Biochemist: The target is phosphoglycolate phosphatase from Hyphomicrobiales: MKPILIFDLDGTLIDSAPDLHAAASRLLEREGHPPLSLTTIRSFIGNGIPVLVERIVATAGLDPLDHPRLVAAFLEDYLAHSTDLTGPYPGVVEVLAELKQSGFVLGVCTNKPHRPAEKILEDLGLAAFFDGLIGGDTLKTRKPEPDGLLLLKDSLGGGPIVYVGDSEVDAETSRRAGIPFALFEAGYRKTAVSEIPHDASFSTFRELPAVARVLLPVPA

The starting minibinder is: SPAMIETLFAVIDLAMEAIREGEPIDPLEYFDGILMFAQDDEQDNPGDPQSEATAELAREVFDYAAANADGMSGQDFVDLFQEQRDKLEEILQ

Folding the sequences together gives this model.
């Protein structure tokens, strides 16, 4: 059976931080405040948009009572600009090509809805690498329920598998599925790497082929 | 939580306004954003009945919208957003 790698999308394959920074900059401009740096906004990511906006409010000295309105405005603006600046993390394209050439079967398991996930993979030139995609609306359940990950494993041939993700939700999904988990450290996790259960971790995608070979029974 | 429900009201109100004004939004992205916020709130407040009900409602609404989107008009989406808002008001009480 061919070895399988299944990936989360946001925070693992693609970096949404530039689009979040642009949305934060536009929000601050509308509130009459200078933009915060990309580095600062990146440090606010990991706990969801409401927490990101909370940190912006605190740092820029905006009124905390405006938080609900500012979250909604941030989301509206972010969705209107969608993936303008979003791209794959460094090394992703090259590593996916290497894995495919080495005989790996690749899939995506994301809580993002299937149609938007499919569109972004197409727009970024990544779709051709993947043999399957489970979105948040594909099944009645979503991560951390293991159903999508297990279905995708079976549909891709049922071979030796590793799940690759960046967050606590991914770690829990992999644990429930009984599948080895490789943690990408530069994504959007809420807690320290040491607090997230994983079988291996990596900080650059070029490390992934070696990590995968350690976690997978090598068929040949 | 009450704070998360107030945030969801703001998101819903903006989505409905955008659709009524003819803005080219994708309503599914807003329902997904609501679901993501509600799920994060539930994870951050384990065992809280209000957070659990909010996330369950968000899941049900998203699943319905995703299954039926091809046949829904802009007004159908507005009606669904309004229904979610009304049920969130009941949960807040």
């Amino acid at each position: 059976m061919k070895p399988i790698l299944i990936f989360d999308l946001d925070g693992t394959l693609i970096d949404s931080a530039p689009d979040l920074h642009a949305a934060a900059s536009r929000l601050l401009e509308r509130e009459g405040h200078p933009p915060l740096s990309l580095t600062t906004i990146r440090s606010f990511i990991g706990n969801g948009i409401p927490v990101l906006v909370e940190r912006i409010v605190a740092t820029a000295g905006l009124d905390p009572l405006d938080h609900p309105r500012l979250v909604a405005a941030f989301l509206e603006d972010y969705l209107a600009h969608s993936t303008d600046l979003t791209g794959p993390y460094p090394g992703v394209v090259e590593v996916l090509a290497e894995l495919k050439q080495s005989g790996f079967v690749l899939g995506v398991c994301t809580n993002k809805p299937h149609r938007p996930a499919e569109k972004i993979l197409e727009d970024l030139g990544l779709a051709a690498f993947f043999d399957g995609l489970i979105g948040g609306d594909t099944l009645k359940t979503r991560k951390p329920e293991p159903d999508g990950l297990l279905l995708l494993k079976d549909s891709l041939g049922g071979g030796p598998i590793v799940y690759v993700g960046d967050s606590e939700v991914d770690a829990e999904t992999s644990r429930r599925a009984g599948i080895p988990f490789a943690l990408f450290e530069a994504g959007y996790r809420k807690t320290a790497v040491s607090e997230i259960p994983h079988d291996a971790s990596f900080s650059t995608f070029r490390e992934l082929p070696a990590v995968a070979r350690v976690l997978l029974p090598v068929p040949a | 939580s009450p704070a998360m429900i107030e945030t969801l009201f703001a998101v819903i109100d903006l989505a409905m306004e955008a659709i009524r004004e003819g803005e080219p939004i994708d309503p599914l992205e807003y329902f997904d954003g609501i679901l993501m916020f509600a799920q994060d709130d539930e994870q951050d407040n384990p065992g809280d009945p209000q957070s659990e009900a909010t996330a369950e409602l968000a899941r049900e609404v998203f699943d319905y919208a995703a299954a039926n989107a091809d046949g829904m008009s802009g007004q159908d989406f507005v009606d669904l957003f309004q229904e979610q808002r009304d049920k969130l008001e009941e949960i807040l009480q």

Structural biologist: All the structures and binding outcomes we discuss are computed, not measured.

Biochemist: What does L14F/E29Q do to the binder?

Structural biologist: L14 rests against target A72 and E76, and E29 against target L79. Computed binding goes down sharply, leaving no reliable placement for the binder. Phenylalanine may be too bulky or the lost charge may matter, but the swaps cannot be separated.

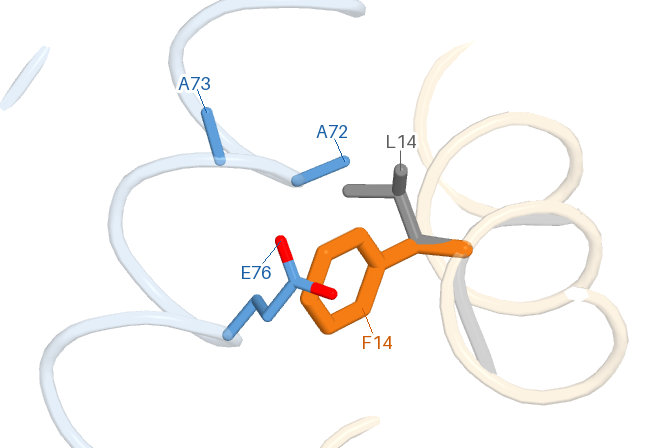
L14F overlaid on the starting pose near target A72, A73 and E76, with the old side chain gray, the new one orange and target residues blue. In every panel, a dashed line is a polar contact in that particular model; the description keeps to bonds found in a majority of the models.

Biochemist: How about Y30A/R59A?

Structural biologist: Y30 lies against target E76 and L79, while R59 grazes target G136 and K140. This mutant is predicted to impair binding severely, and its position is uncertain. Trimming two long side chains probably removes useful contact surface.

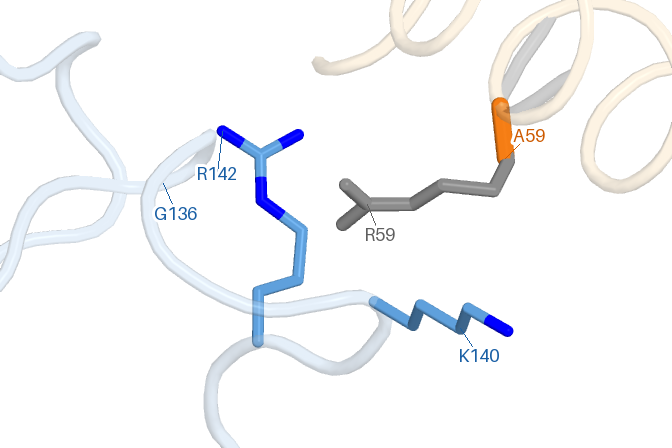
R59A overlaid on the starting pose near target G136, K140 and R142.

Biochemist: And L35Y?

Structural biologist: L35, in binder helix 2, has no consistent target contact. The swap is predicted to destabilize the complex greatly, with no clear docking. The ring may not fit, though the contacts offer no explanation.

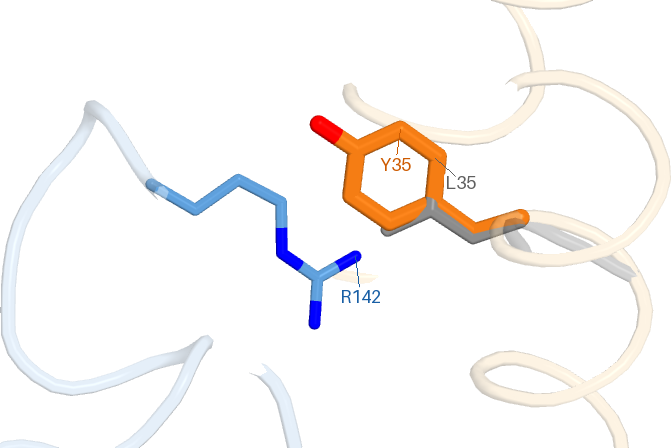
L35Y overlaid on the starting pose near target R142.

Biochemist: What happens with D32N?

Structural biologist: D32 sits against target P113. The modelled interaction gets much weaker, and no dependable arrangement emerges. Asparagine is similar in size but neutral, which suggests the negative charge matters.

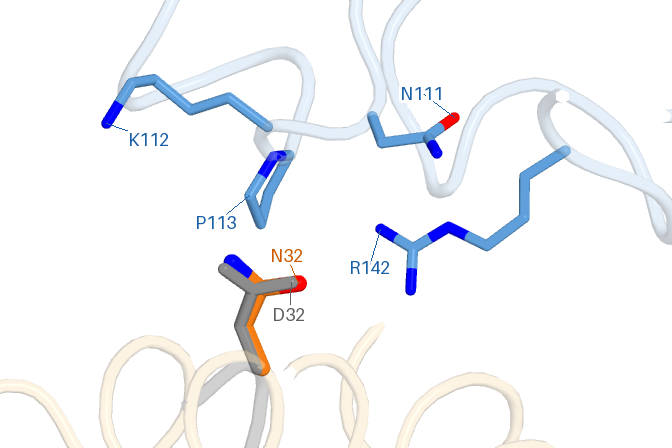
D32N overlaid on the starting pose near target N111, K112, P113 and R142.

Biochemist: And E29D?

Structural biologist: E29, in helix 2, contacts target L79. The swap is predicted to improve binding, making this the current lead. Aspartate keeps both the contact and the charge. Its shorter chain may position that charge better, but the contacts do not show why it helps.

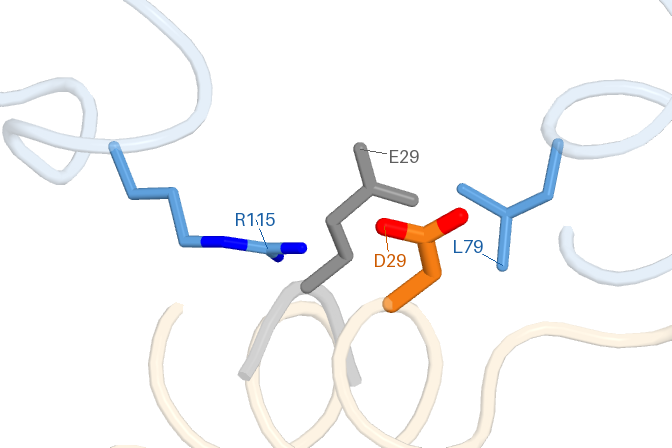
E29D beside target L79 and R115.

Biochemist: What about G33A/A66Y?

Structural biologist: G33 only brushes target L75, and A66, in helix 3, has no regular target partner. Computed binding goes up, so both swaps join E29D in the current lead. A33 now fits against target L75, and Y66 against target R115. Binder Y30 trades target E76 for L75, and binder D32 gains target P116. Alanine may steady the helix while filling a small gap, and tyrosine offers arginine a broad face. Either could account for the gain.

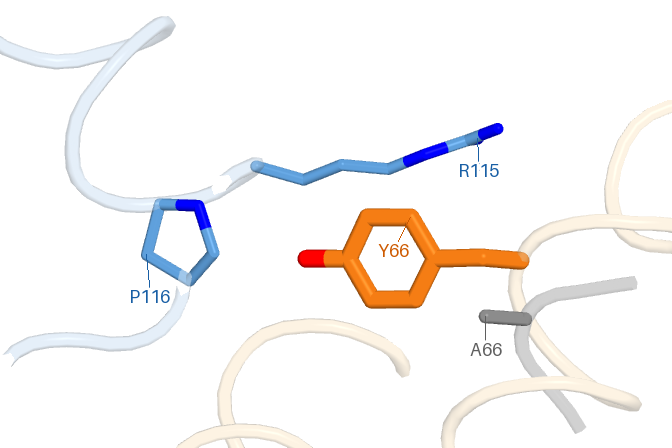
A66Y beside target R115 and P116.

Biochemist: How does A33I/M36V fare?

Structural biologist: A33 meets target L75, and M36 meets target P113. The pair is predicted to diminish binding greatly. Both new residues keep those partners, but binder Y30 loses target L75. Side chains that branch near the backbone may crowd this stretch or suit its helix poorly.

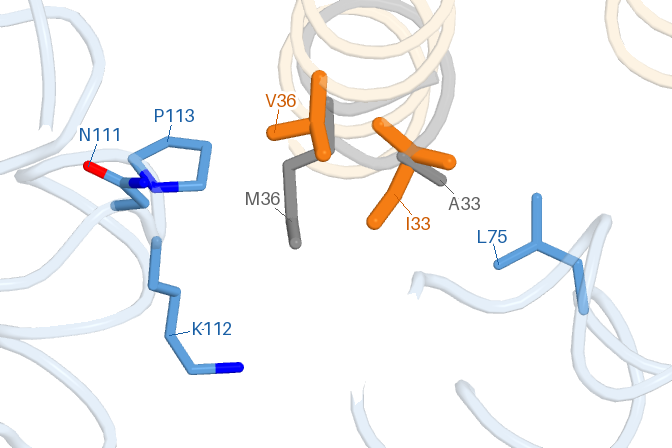
A33I/M36V beside target L75, N111, K112 and P113.

Biochemist: And A18H/D40R/R59L?

Structural biologist: A18 grazes target E76, and D40 forms a salt bridge with target R142. R59 leans on target D137 and hydrogen-bonds to the backbone there and at L139. Computed binding falls steeply, with no trustworthy placement. Arginine at 40 could repel target R142, and leucine's side chain cannot make those hydrogen bonds, though no swap is isolated.

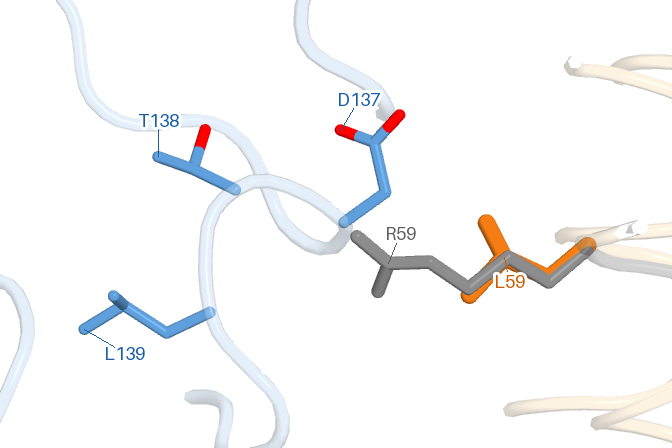
R59L overlaid on the current lead's pose near target D137, T138 and L139.

Biochemist: What does D29V/R59Y do?

Structural biologist: D29 touches target L79, and R59 holds the target backbone at D137 and L139. The modelled interaction gets far weaker. V29 still reaches L79, but Y59 merely skims D137, and binder Y30 loses target L75. The missing hydrogen bonds, the missing acid or both may be responsible.

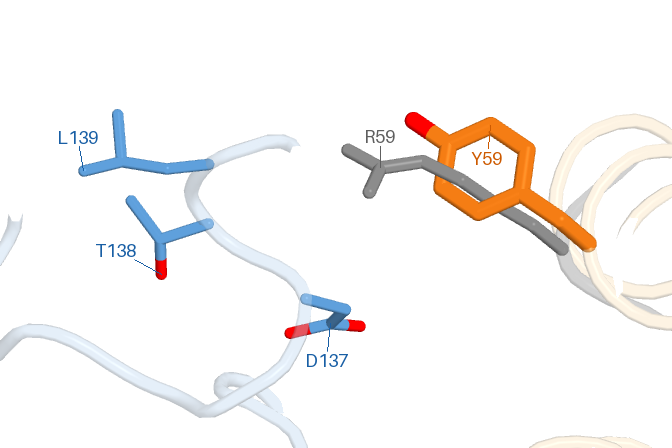
R59Y beside target D137, T138 and L139.

Biochemist: And L14V?

Structural biologist: L14, in helix 1, contacts target A72 and E76. Predicted binding is essentially unchanged, and the current lead keeps leucine. Valine reaches both partners, so a smaller aliphatic group seems sufficient.

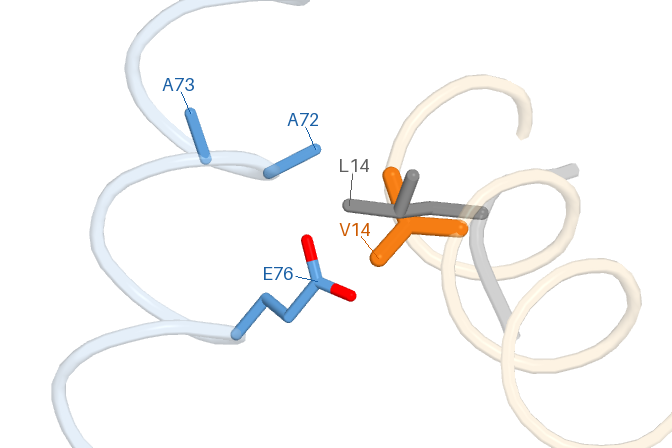
L14V beside target A72, A73 and E76.

Biochemist: What about Y30K/D32I/Y66D?

Structural biologist: Y30 covers target L75 and L79, D32 meets target P116, and Y66 lies along target R115. This mutant is predicted to destabilize the complex severely, leaving its geometry unresolved. Losing two rings and the acid at 32 plausibly disrupts several contacts at once.

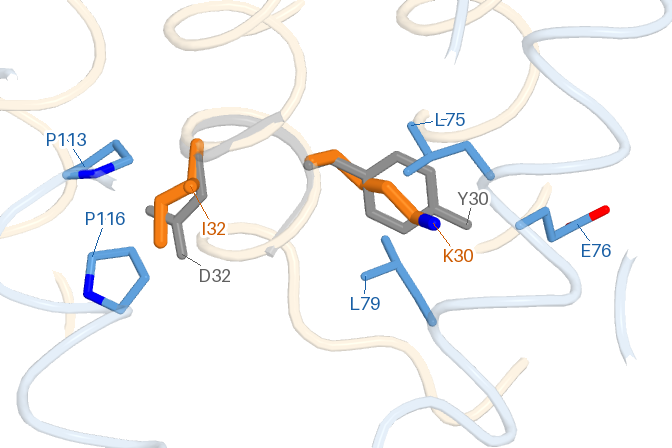
Y30K/D32I overlaid on the current lead's pose near target L75, E76, L79, P113 and P116.

Biochemist: And Y30V alone?

Structural biologist: Y30 spans target L75 and L79. Computed binding goes down. Valine loses L75 and hardly reaches L79, so it is probably too short to cover this hydrophobic patch.

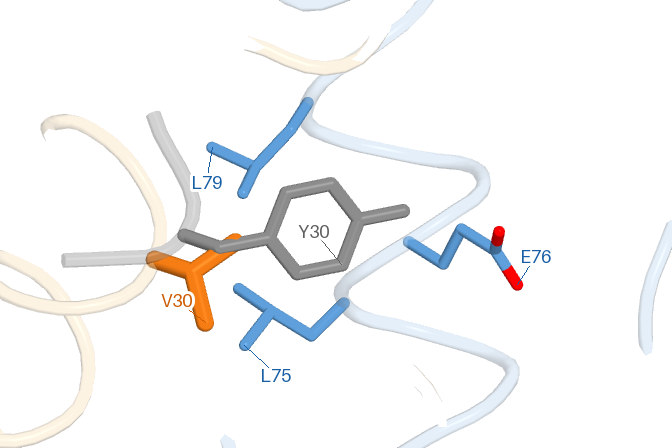
Y30V beside target L75, E76 and L79.

Biochemist: How does F37Q fare?

Structural biologist: F37, in helix 2, nestles among target I49, P50, V71 and L75. The swap is predicted to impair binding drastically, with no convincing docked arrangement. A polar amide is probably a poor substitute for a ring in such nonpolar surroundings.

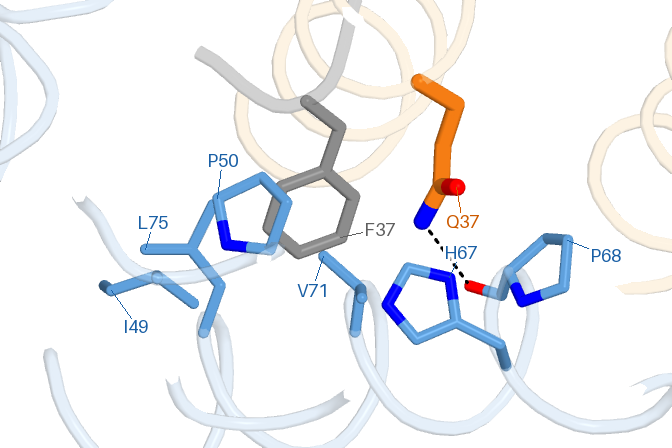
F37Q beside target I49, P50, V71 and L75.

Biochemist: What happens with E6A/E23K/F62Q?

Structural biologist: E6 brushes target P68, loop residue E23 sits near the similarly charged target E76, and F62 rests on target P113 and D137. The combination is predicted to boost binding, and all three swaps enter the current lead. A6 still only brushes P68, K23 forms a salt bridge with E76, and Q62 hydrogen-bonds to D137. Turning repulsion into attraction and giving an acid a polar partner could both help, but their shares are unknown.

Nearby, binder L35 gains contact with target D137, and binder Q39 hydrogen-bonds to the backbone of target G136. Binder R59 stops pressing against D137 but keeps its hydrogen bonds, while binder D32 comes close to that acid's like charge.

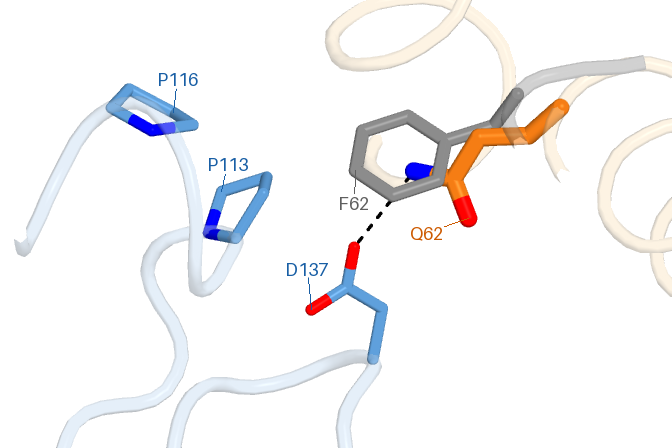
F62Q beside target P113, P116 and D137.

Biochemist: And L28V?

Structural biologist: L28, in helix 2, lies against target R115. The modelled interaction stays about level, so the swap is not kept. Valine maintains the contact, suggesting that leucine's extra length adds little.

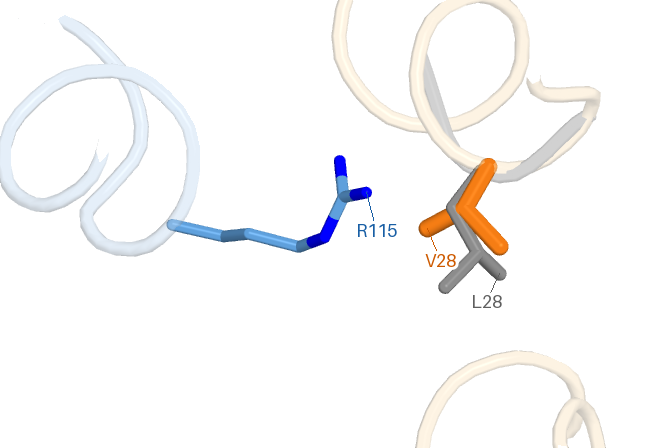
L28V beside target R115.

Biochemist: Which design comes out best overall?

Structural biologist: The one carrying E6A/E23K/E29D/G33A/F62Q/A66Y, whose predicted binding is far stronger than the start's, with a confidently modelled interface. Its sequence is: SPAMIATLFAVIDLAMEAIREGKPIDPLDYFDAILMFAQDDEQDNPGDPQSEATAELAREVQDYAYANADGMSGQDFVDLFQEQRDKLEEILQ

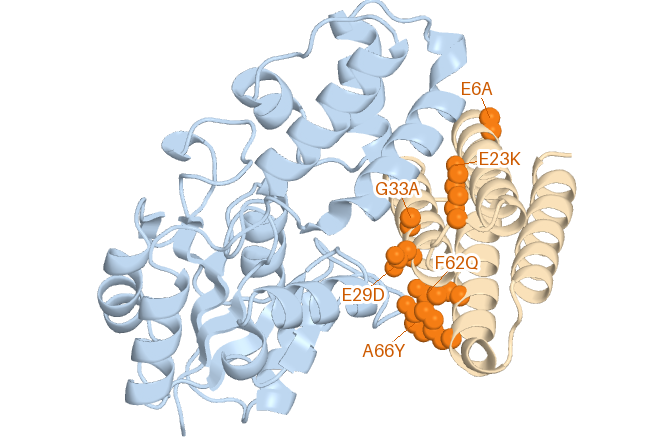
The whole final complex, with the target pale blue, the binder pale orange and side chains that differ from the start as orange spheres.

Biochemist: So what does this target want from a binder?

Structural biologist: The predictions favor hydrophobic cover around target L75, supplied by binder helix 2. That means phenylalanine at 37, a large side chain such as tyrosine at 30, and probably a small one such as alanine at 33. Helix 1 extends the cover through V11 and position 14, where leucine or valine serves.

They also favor complementary charges around that patch. In the final model, binder D26, D29 and D32 all form salt bridges with target R115, which may explain the predicted cost of D32N, while binder L28 and Y66 flank the same arginine. Binder D40 pairs with target R142, and binder K23 with target E76. The target loop around D137 appears to suit hydrogen-bond donors, here binder R59 and Q62.

On the binder, single swaps argue against glutamine at 37, a short side chain at 30, a neutralized 32 and tyrosine at 35. Branching near the backbone at 33 and 36, reversing the charge at 40 and replacing R59 also look unfavorable, though that evidence comes only from combined swaps.